Interviewer: What surface does this nanobody cover on its target, a VRR-NUC domain-containing protein?

Designer: A patch of helices and neighbouring loops, where nonpolar side chains lie among charged ones. Every structure and outcome here is a model prediction, so experiments could tell a different story.

Interviewer: Here are the sequences, numbered sequentially along each chain rather than by an antibody scheme.

Target: MRIRRKAFSFDRDGYVPTEHEEQAQLIRMVNAAFPRDVAALLWAIPNGGGRHIKTAVDLKREGVRAGVPDLMFAYPHKGYAGLFIEMKRRKGGRISEEQKRYIELLRAQSYAVVVCKGCDEAFRAITSYLGRDAA

Starting nanobody: EVQLVESGGGLVQAGESLRLSCAASGSISNAIYVGWYRQPPGKQREGVAAIFHNGNTMYAESVKGRFAISKANAKNTVYLQMNSLRPEDTAVYYCKVMRGSGSYWGQGTQVTVSS

This is the structural model for those sequences.
């Protein structure tokens, strides 16, 4: 089974990593780049994962909601209550109407929300949120 | 914008060492990370090594223990020390610098390892 073949991002070879591959790479980069207690505040929001035995009804009853962003960085900073990240592939990937609704809801509650095409964009977003870039 | 120029590639025998250099036209002291990628013949570009702003490093499993990334901020230069080279290390090696404004890539330097 071919789940992942590279540790870092691609840009010119025609292969476009899946959202899962991009998210996994982002987690590795964040774990390497930040103190453990900071990195631990970045976590995935469940989207119906785990074993295939649960139904969509069961997941909805347990609070899984369509359109919620993929990742939460539970680190209040710069007047924001935290940072939500919606991961997309580097090519393709659309923002659904449900995702747009949640982006608006979260921003109205003083969360930062970013949509990122690939792990590089997401990593830059986290670093900028923390104030560690020159630009 | 940052311009990156790699050097130090060449043809070597298996088991030998090479040191790659990547000269940056601008400061790398405030880079989010700097790193090396490679593209083997007929294959996708893959990550090799990175050094993050906090000094922590990350390596591809296939090169751990053999390669070492470093940077000299005063010289705006990133290095890759490649020891115990193998034929499968044959690739074009690219330098990458990530800043808040985006990622910048060099044009690459060829490394060929013959058995």
């Amino acid at each position: 089974m071919r789940i992942r073949r590279k540790a870092f991002s691609f840009d010119r070879d025609g292969y476009v990593p899946t959202e899962h591959e991009e998210q996994a790479q982002l987690i590795r980069m964040v774990n390497a780049a930040f103190p453990r207690d900071v990195a631990a505040l970045l976590w995935a929001i469940p989207n119906g994962g785990g074993r295939h035995i649960k139904t969509a009804v069961d997941l909805k009853r347990e609070g899984v909601r369509a359109g919620v962003p993929d990742l939460m960085f539970a680190y209040p900073h710069k007047g924001y209550a935290g940072l939500f990240i919606e991961m997309k592939r580097r090519k393709g990937g659309r923002i659904s109407e449900e995702q747009k609704r949640y982006i608006e809801l979260l921003r109205a509650q003083s969360y930062a929300v970013v949509v990122c095409k690939g792990c590089d964009e997401a990593f830059r977003a986290i670093t900028s949120y923390l104030g560690r870039d020159a630009a | 914008e940052v311009q990156l120029v790699e050097s130090g590639g060449g043809l070597v025998q298996a088991g030998e060492s090479l040191r790659l250099s990547c000269a940056a036209s601008g400061s790398i002291s405030n880079a989010i990370y700097v790193g090396w990628y490679r593209q083997p013949p007929g294959k996708q570009r893959e990550g090799v090594a990175a050094i993050f702003h906090n000094g922590n490093t990350m390596y591809a499993e296939s090169v751990k223990g053999r390669f070492a990334i470093s940077k000299a901020n005063a010289k705006n230069t990133v290095y890759l020390q490649m020891n115990s080279l193998r034929p499968e290390d044959t690739a074009v090696y690219y330098c990458k610098v990530m800043r808040g404004s985006g990622s910048y890539w060099g044009q690459g330097t060829q490394v060929t390892v013959s058995s």

What does the swap Y33G in the binder's CDR1 do?

Designer: Predicted binding is far weaker. The binder's Tyr33 rests against the target's Met29 and Phe123, and with glycine the variant has no reliable placement. Losing the ring probably leaves those nonpolar side chains uncovered.

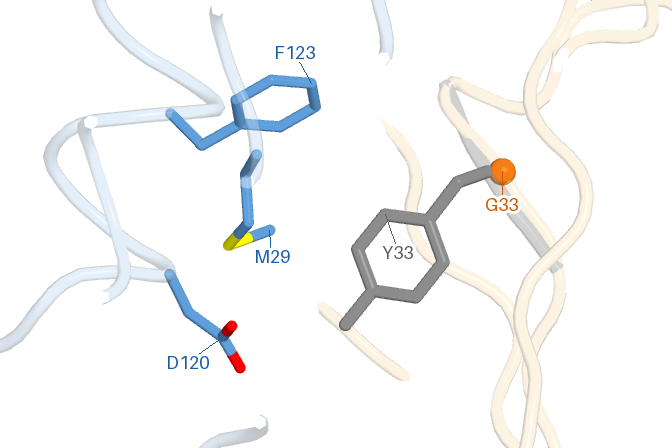
Y33G overlaid on the parent's pose near target Met29, Asp120 and Phe123, with the old side chain gray, the new residue orange and the target's residues blue. Here and below, any dashes link polar atoms that lie close in one sampled model; only those that persist from model to model count as bonds in the text.

Interviewer: And Y33A, at the same position?

Designer: It also ranks far worse, with no dependable pose. Alanine is less flexible than glycine, so the shared problem seems to be the missing side chain. A methyl group cannot cover what a ring does.

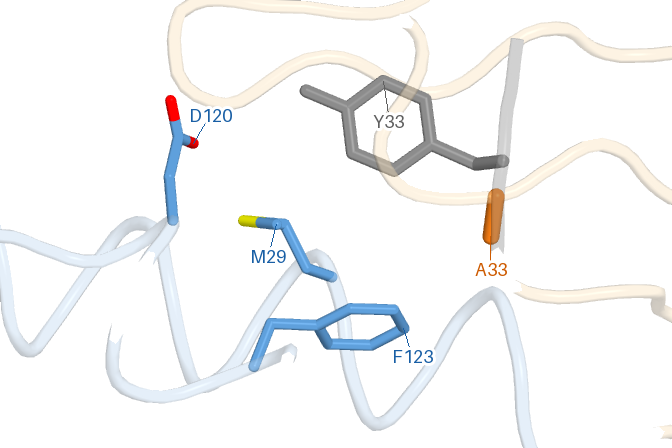
Y33A beside target Met29, Asp120 and Phe123.

Interviewer: What about M98W in CDR3?

Designer: That ranks far worse than the parent sequence. The binder's Met98 lies against the target's Asp120 and Arg124, while the tryptophan variant finds no settled position. A rigid double ring may be too bulky for space that a flexible chain fits.

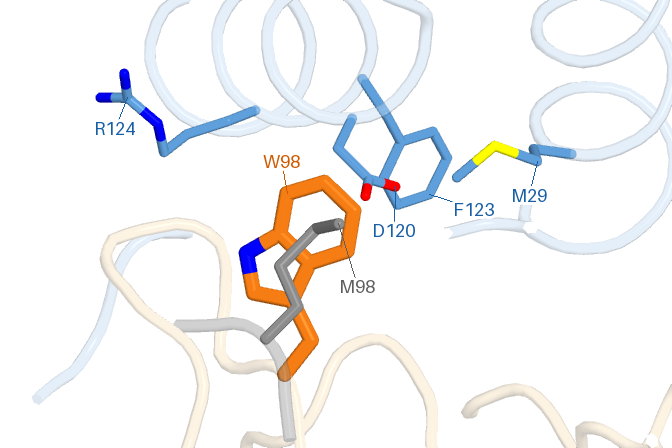
M98W with target Met29, Asp120, Phe123 and Arg124.

Interviewer: How does K96Y, also in CDR3, fare?

Designer: Its predicted binding is much weaker. The binder's Lys96 forms a salt bridge with the target's Asp120. Tyrosine has no positive charge to offer, which may be why no trustworthy pose emerges, though its bulk could also contribute.

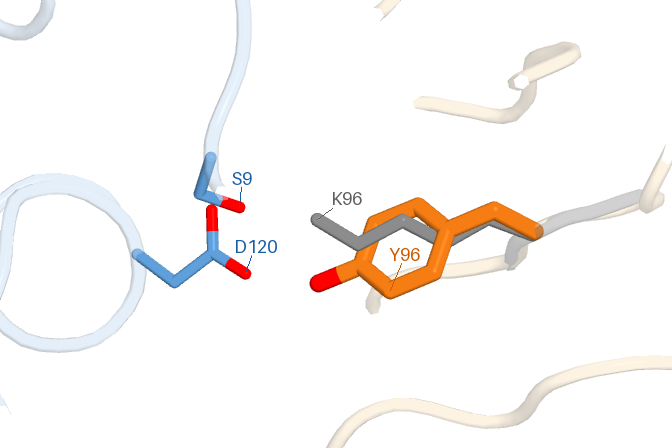
K96Y overlaid on the parent's pose near target Ser9 and Asp120.

Interviewer: Further along that loop, what happens with G102Y?

Designer: The variant ranks worse. The binder's Gly102 only grazes the target's Arg124, yet with tyrosine the placement becomes uncertain. So faint a contact explains little, but the loop may need glycine's small size or backbone freedom.

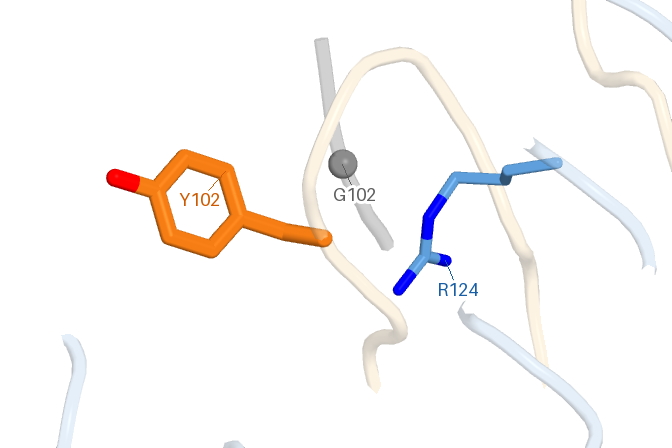
G102Y beside target Arg124.

Interviewer: What does F52I do in CDR2?

Designer: Predicted binding becomes far weaker. The binder's Phe52 nestles among the target's Met29, Ala32, Ala33 and Phe123, and the isoleucine variant cannot be placed with confidence. Both residues are hydrophobic, so the ring's reach and flat shape probably matter.

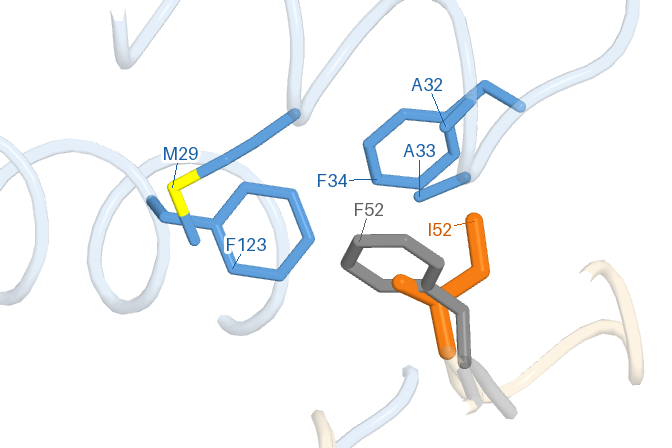
F52I overlaid on the parent's pose near target Met29, Ala32, Ala33, Phe34 and Phe123.

Interviewer: And I32L in CDR1?

Designer: This variant ranks better and becomes the parent sequence. The binder's Ile32 touches the target's Phe123, Arg124 and Thr127. Leucine keeps only Thr127, while the binder's Met98 picks up Phe123. Those contacts don't clearly explain the gain, though moving the side chain's branch point may let its neighbours settle more comfortably.

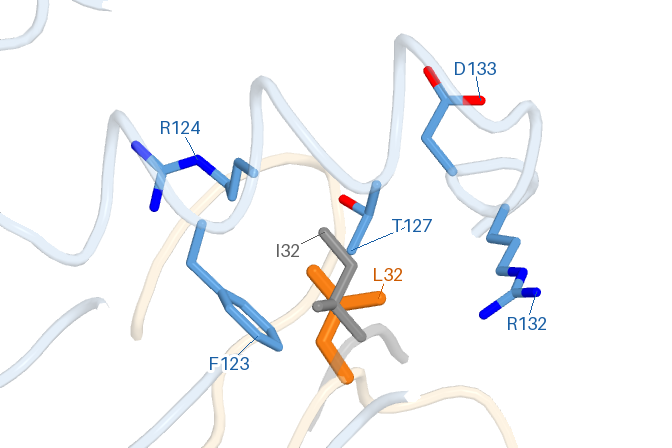
I32L with target Phe123, Arg124, Thr127, Arg132 and Asp133.

Interviewer: With Leu32 in place, how does M58Q in CDR2 compare?

Designer: It ranks far worse. In the parent sequence, the binder's Met58 leans on the target's Arg28 and Met29, but glutamine leaves no convincing pose. The side chains are similar in length, which suggests that a polar amide is poorly suited to this spot.

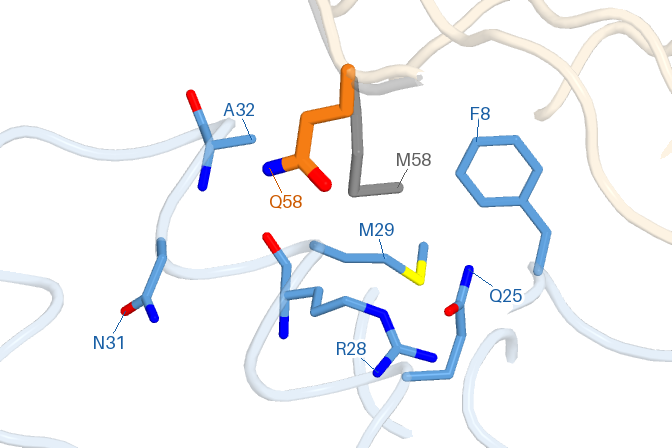
M58Q overlaid on the parent's pose near target Phe8, Gln25, Arg28, Met29 and Ala32.

Interviewer: Back in CDR3, what about M98L?

Designer: Predicted binding is stronger, so Leu98 joins Leu32 in the parent sequence. Leucine keeps methionine's contacts with the target's Asp120 and Arg124 but gives up Phe123. Meanwhile the binder's Leu32 reaches Arg124, and its Tyr33 gains both packing on Phe123 and a hydrogen bond to Asp120. A compact aliphatic side chain seems to leave room for its neighbours, which tryptophan probably does not.

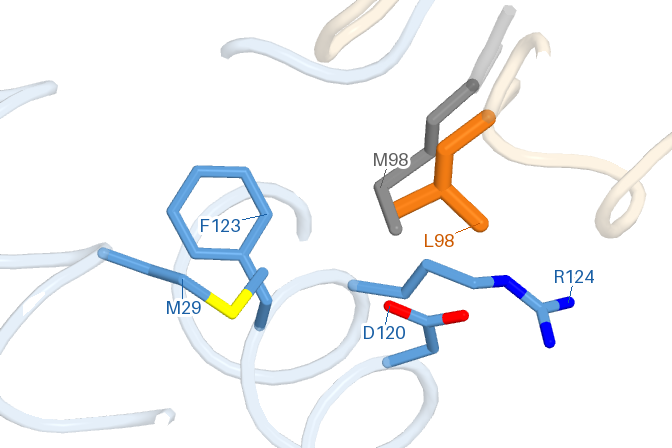
M98L with target Met29, Asp120, Phe123 and Arg124.

Interviewer: What comes of H53F in CDR2?

Designer: It ranks better, and Phe53 is carried forward too. The binder's His53 has no consistent contact with the target, whereas phenylalanine sits against the target's Ala33, Phe34, Phe123 and Arg132. The binder's Tyr33 loses its packing on Phe123, but covering this largely nonpolar patch apparently outweighs that.

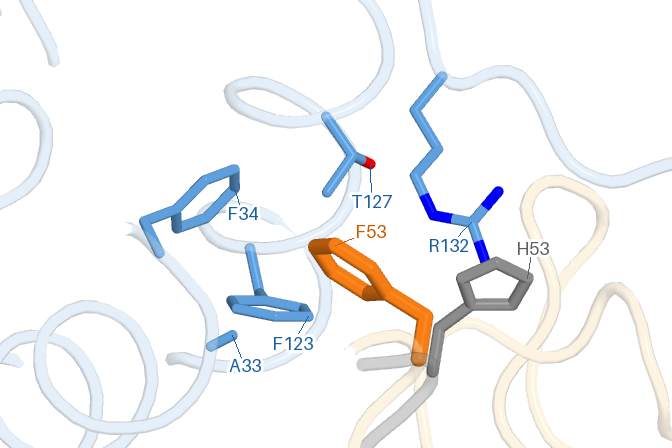
H53F with target Ala33, Phe34, Phe123, Thr127 and Arg132.

Interviewer: And S101E in CDR3?

Designer: It ranks about the same, so the parent sequence keeps serine. The binder's Ser101 just brushes the target's Arg124, Ala134 and Ala135. Glutamate brings a backbone hydrogen bond to Arg124, but no salt bridge. Elsewhere, the binder's Gly47 loses a backbone hydrogen bond to the target's Phe8, and its Met58 comes off that same residue. The gain and losses may cancel.

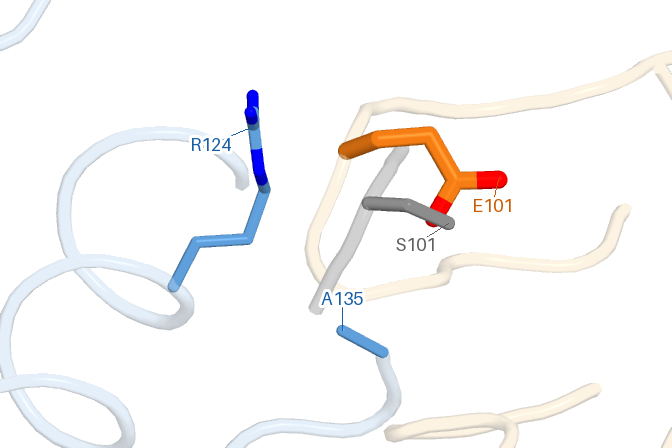
S101E beside target Arg124 and Ala135.

Interviewer: What does F53L do?

Designer: Predicted binding is weaker. Leucine gives up the ring's packing on the target's Ala33, Phe34 and Phe123, and only skims Arg132. The pose shifts, bringing the binder's Met58 onto the target's Ala32. It also separates binder Arg45 from target Arg12, and breaks the hydrogen bonds from binder Gly47 and Asn54 to the backbone of target Phe8 and Ala32, respectively. Taken with histidine, this suggests the position needs a side chain both aromatic and hydrophobic.

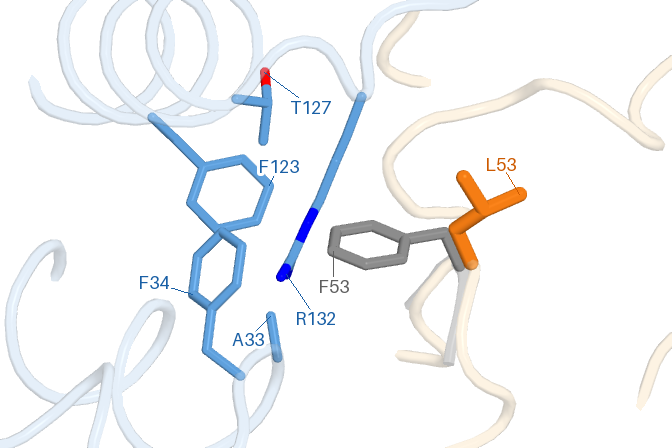
F53L with target Ala33, Phe34, Phe123, Thr127 and Arg132.

Interviewer: Next door in CDR2, how about N54S?

Designer: That one ranks far worse. The binder's Asn54 hydrogen-bonds to the backbone of the target's Ala32 and Ala33, and rests on Ala33. With serine the pose moves, and the residue lies against the target's Glu21 instead. The binder's Met58 leaves target Phe8, and its Arg45 leaves target Arg12, ending both their packing and a like-charge pairing. Serine is probably too short to replace the amide's bonds.

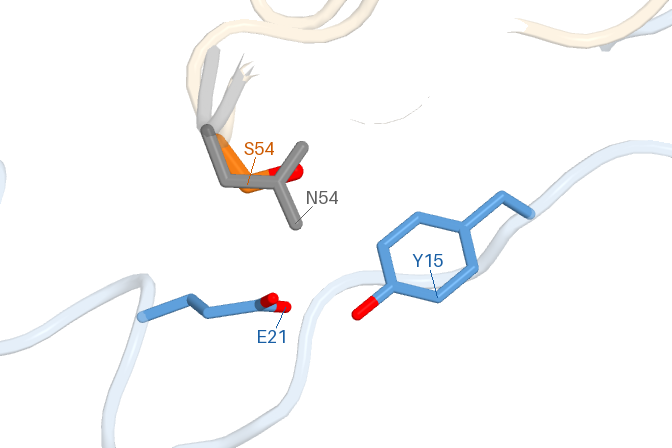
N54S with the two binders overlaid, near target Tyr15 and Glu21.

Interviewer: Returning to CDR1, what about Y33W?

Designer: Predicted binding is much weaker than for the parent sequence. There, the binder's Tyr33 touches the target's Met29 and hydrogen-bonds to Asp120, while tryptophan yields no reliable pose. It is larger and lacks the hydroxyl. Alongside glycine and alanine, it suggests a site fitted closely to tyrosine.

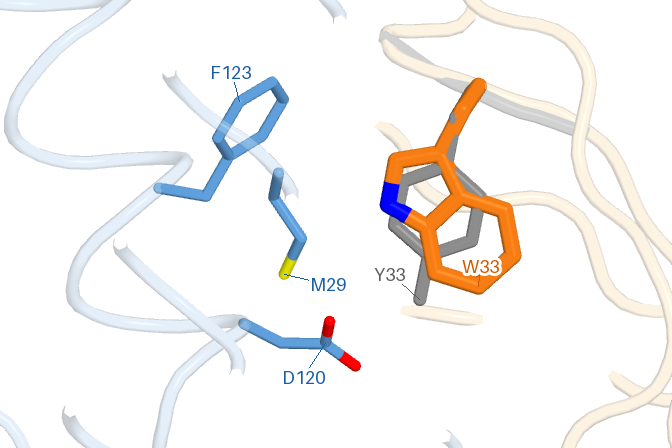
Y33W overlaid on the parent's pose near target Met29, Asp120 and Phe123.

Interviewer: How does L98Y in CDR3 turn out?

Designer: It ranks far worse. The binder's Leu98 sits against the target's Asp120 and Arg124, but the variant adopts a different pose, with tyrosine on the target's Asp11. As with tryptophan, the likely reading is that an aromatic side chain crowds this space.

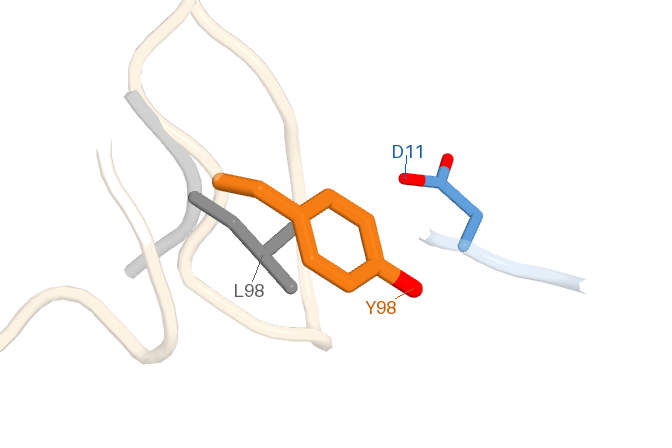
L98Y with the two binders overlaid, near target Asp11.

Interviewer: And N54F in CDR2?

Designer: Far weaker predicted binding, with no credible placement. Phenylalanine's side chain cannot make the hydrogen bonds that the binder's Asn54 forms with the backbone of the target's Ala32 and Ala33. Since both a small polar residue and a large nonpolar one rank far worse, the amide's reach and chemistry appear to matter together.

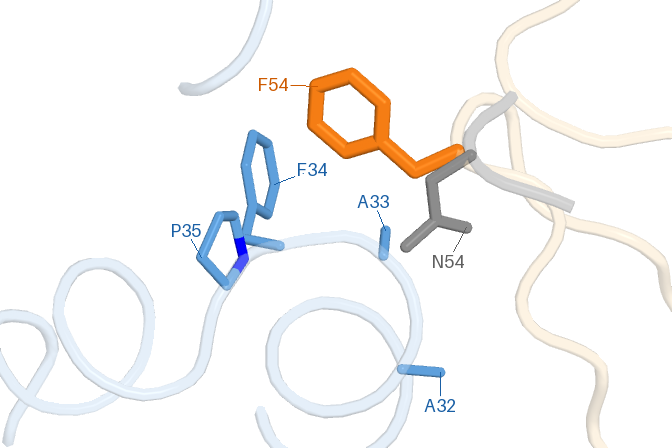
N54F overlaid on the parent's pose near target Ala32, Ala33, Phe34 and Pro35.

Interviewer: Which design is best overall?

Designer: The one carrying I32L, M98L and H53F. It ranks far better than the start, and its interface is predicted with confidence.

Final nanobody: EVQLVESGGGLVQAGESLRLSCAASGSISNALYVGWYRQPPGKQREGVAAIFFNGNTMYAESVKGRFAISKANAKNTVYLQMNSLRPEDTAVYYCKVLRGSGSYWGQGTQVTVSS

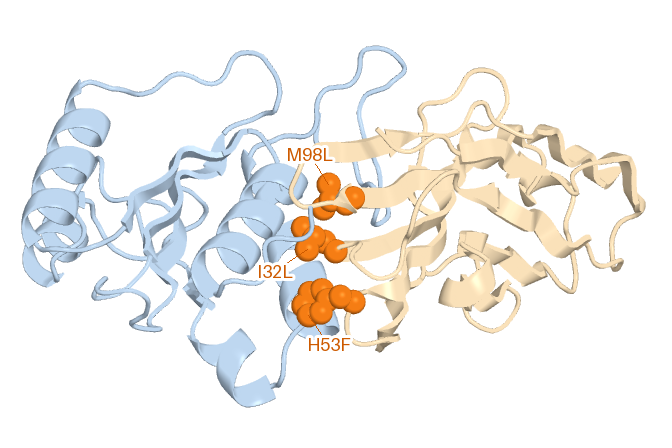
The whole final complex, with the target pale blue, the binder pale orange and the side chains changed by I32L, H53F and M98L as orange spheres.

Interviewer: So what does this target want from a binder?

Designer: The predictions favor well-fitted nonpolar packing around the target's Met29, Ala33 and Phe123, supported by specific polar bonds. On the binder, that means phenylalanine at 52 and 53, and methionine at 58 against the target's Phe8, Arg28 and Met29. Leucine is preferred at 32, which in the final design touches the target's Phe123, Arg124 and Thr127, and at 98, beside Asp120 and Arg124.

For polar bonds, they favor the binder's Tyr33 and Lys96 facing the target's Asp120, and its Asn54 facing the backbone of Ala32 and Ala33. The binder's framework also meets the target's loop around Phe8, though no swap tests those framework positions.

The predictions argue against shrinking or enlarging the binder's Tyr33, trading the rings at 52 or 53 for branched chains, putting a polar amide at 58, or replacing Asn54 with serine or phenylalanine. They also disfavor the aromatics tried at 96, 98 and 102. An added ring is favored only at 53, or more exactly a more hydrophobic one, where nonpolar target surface lies within reach.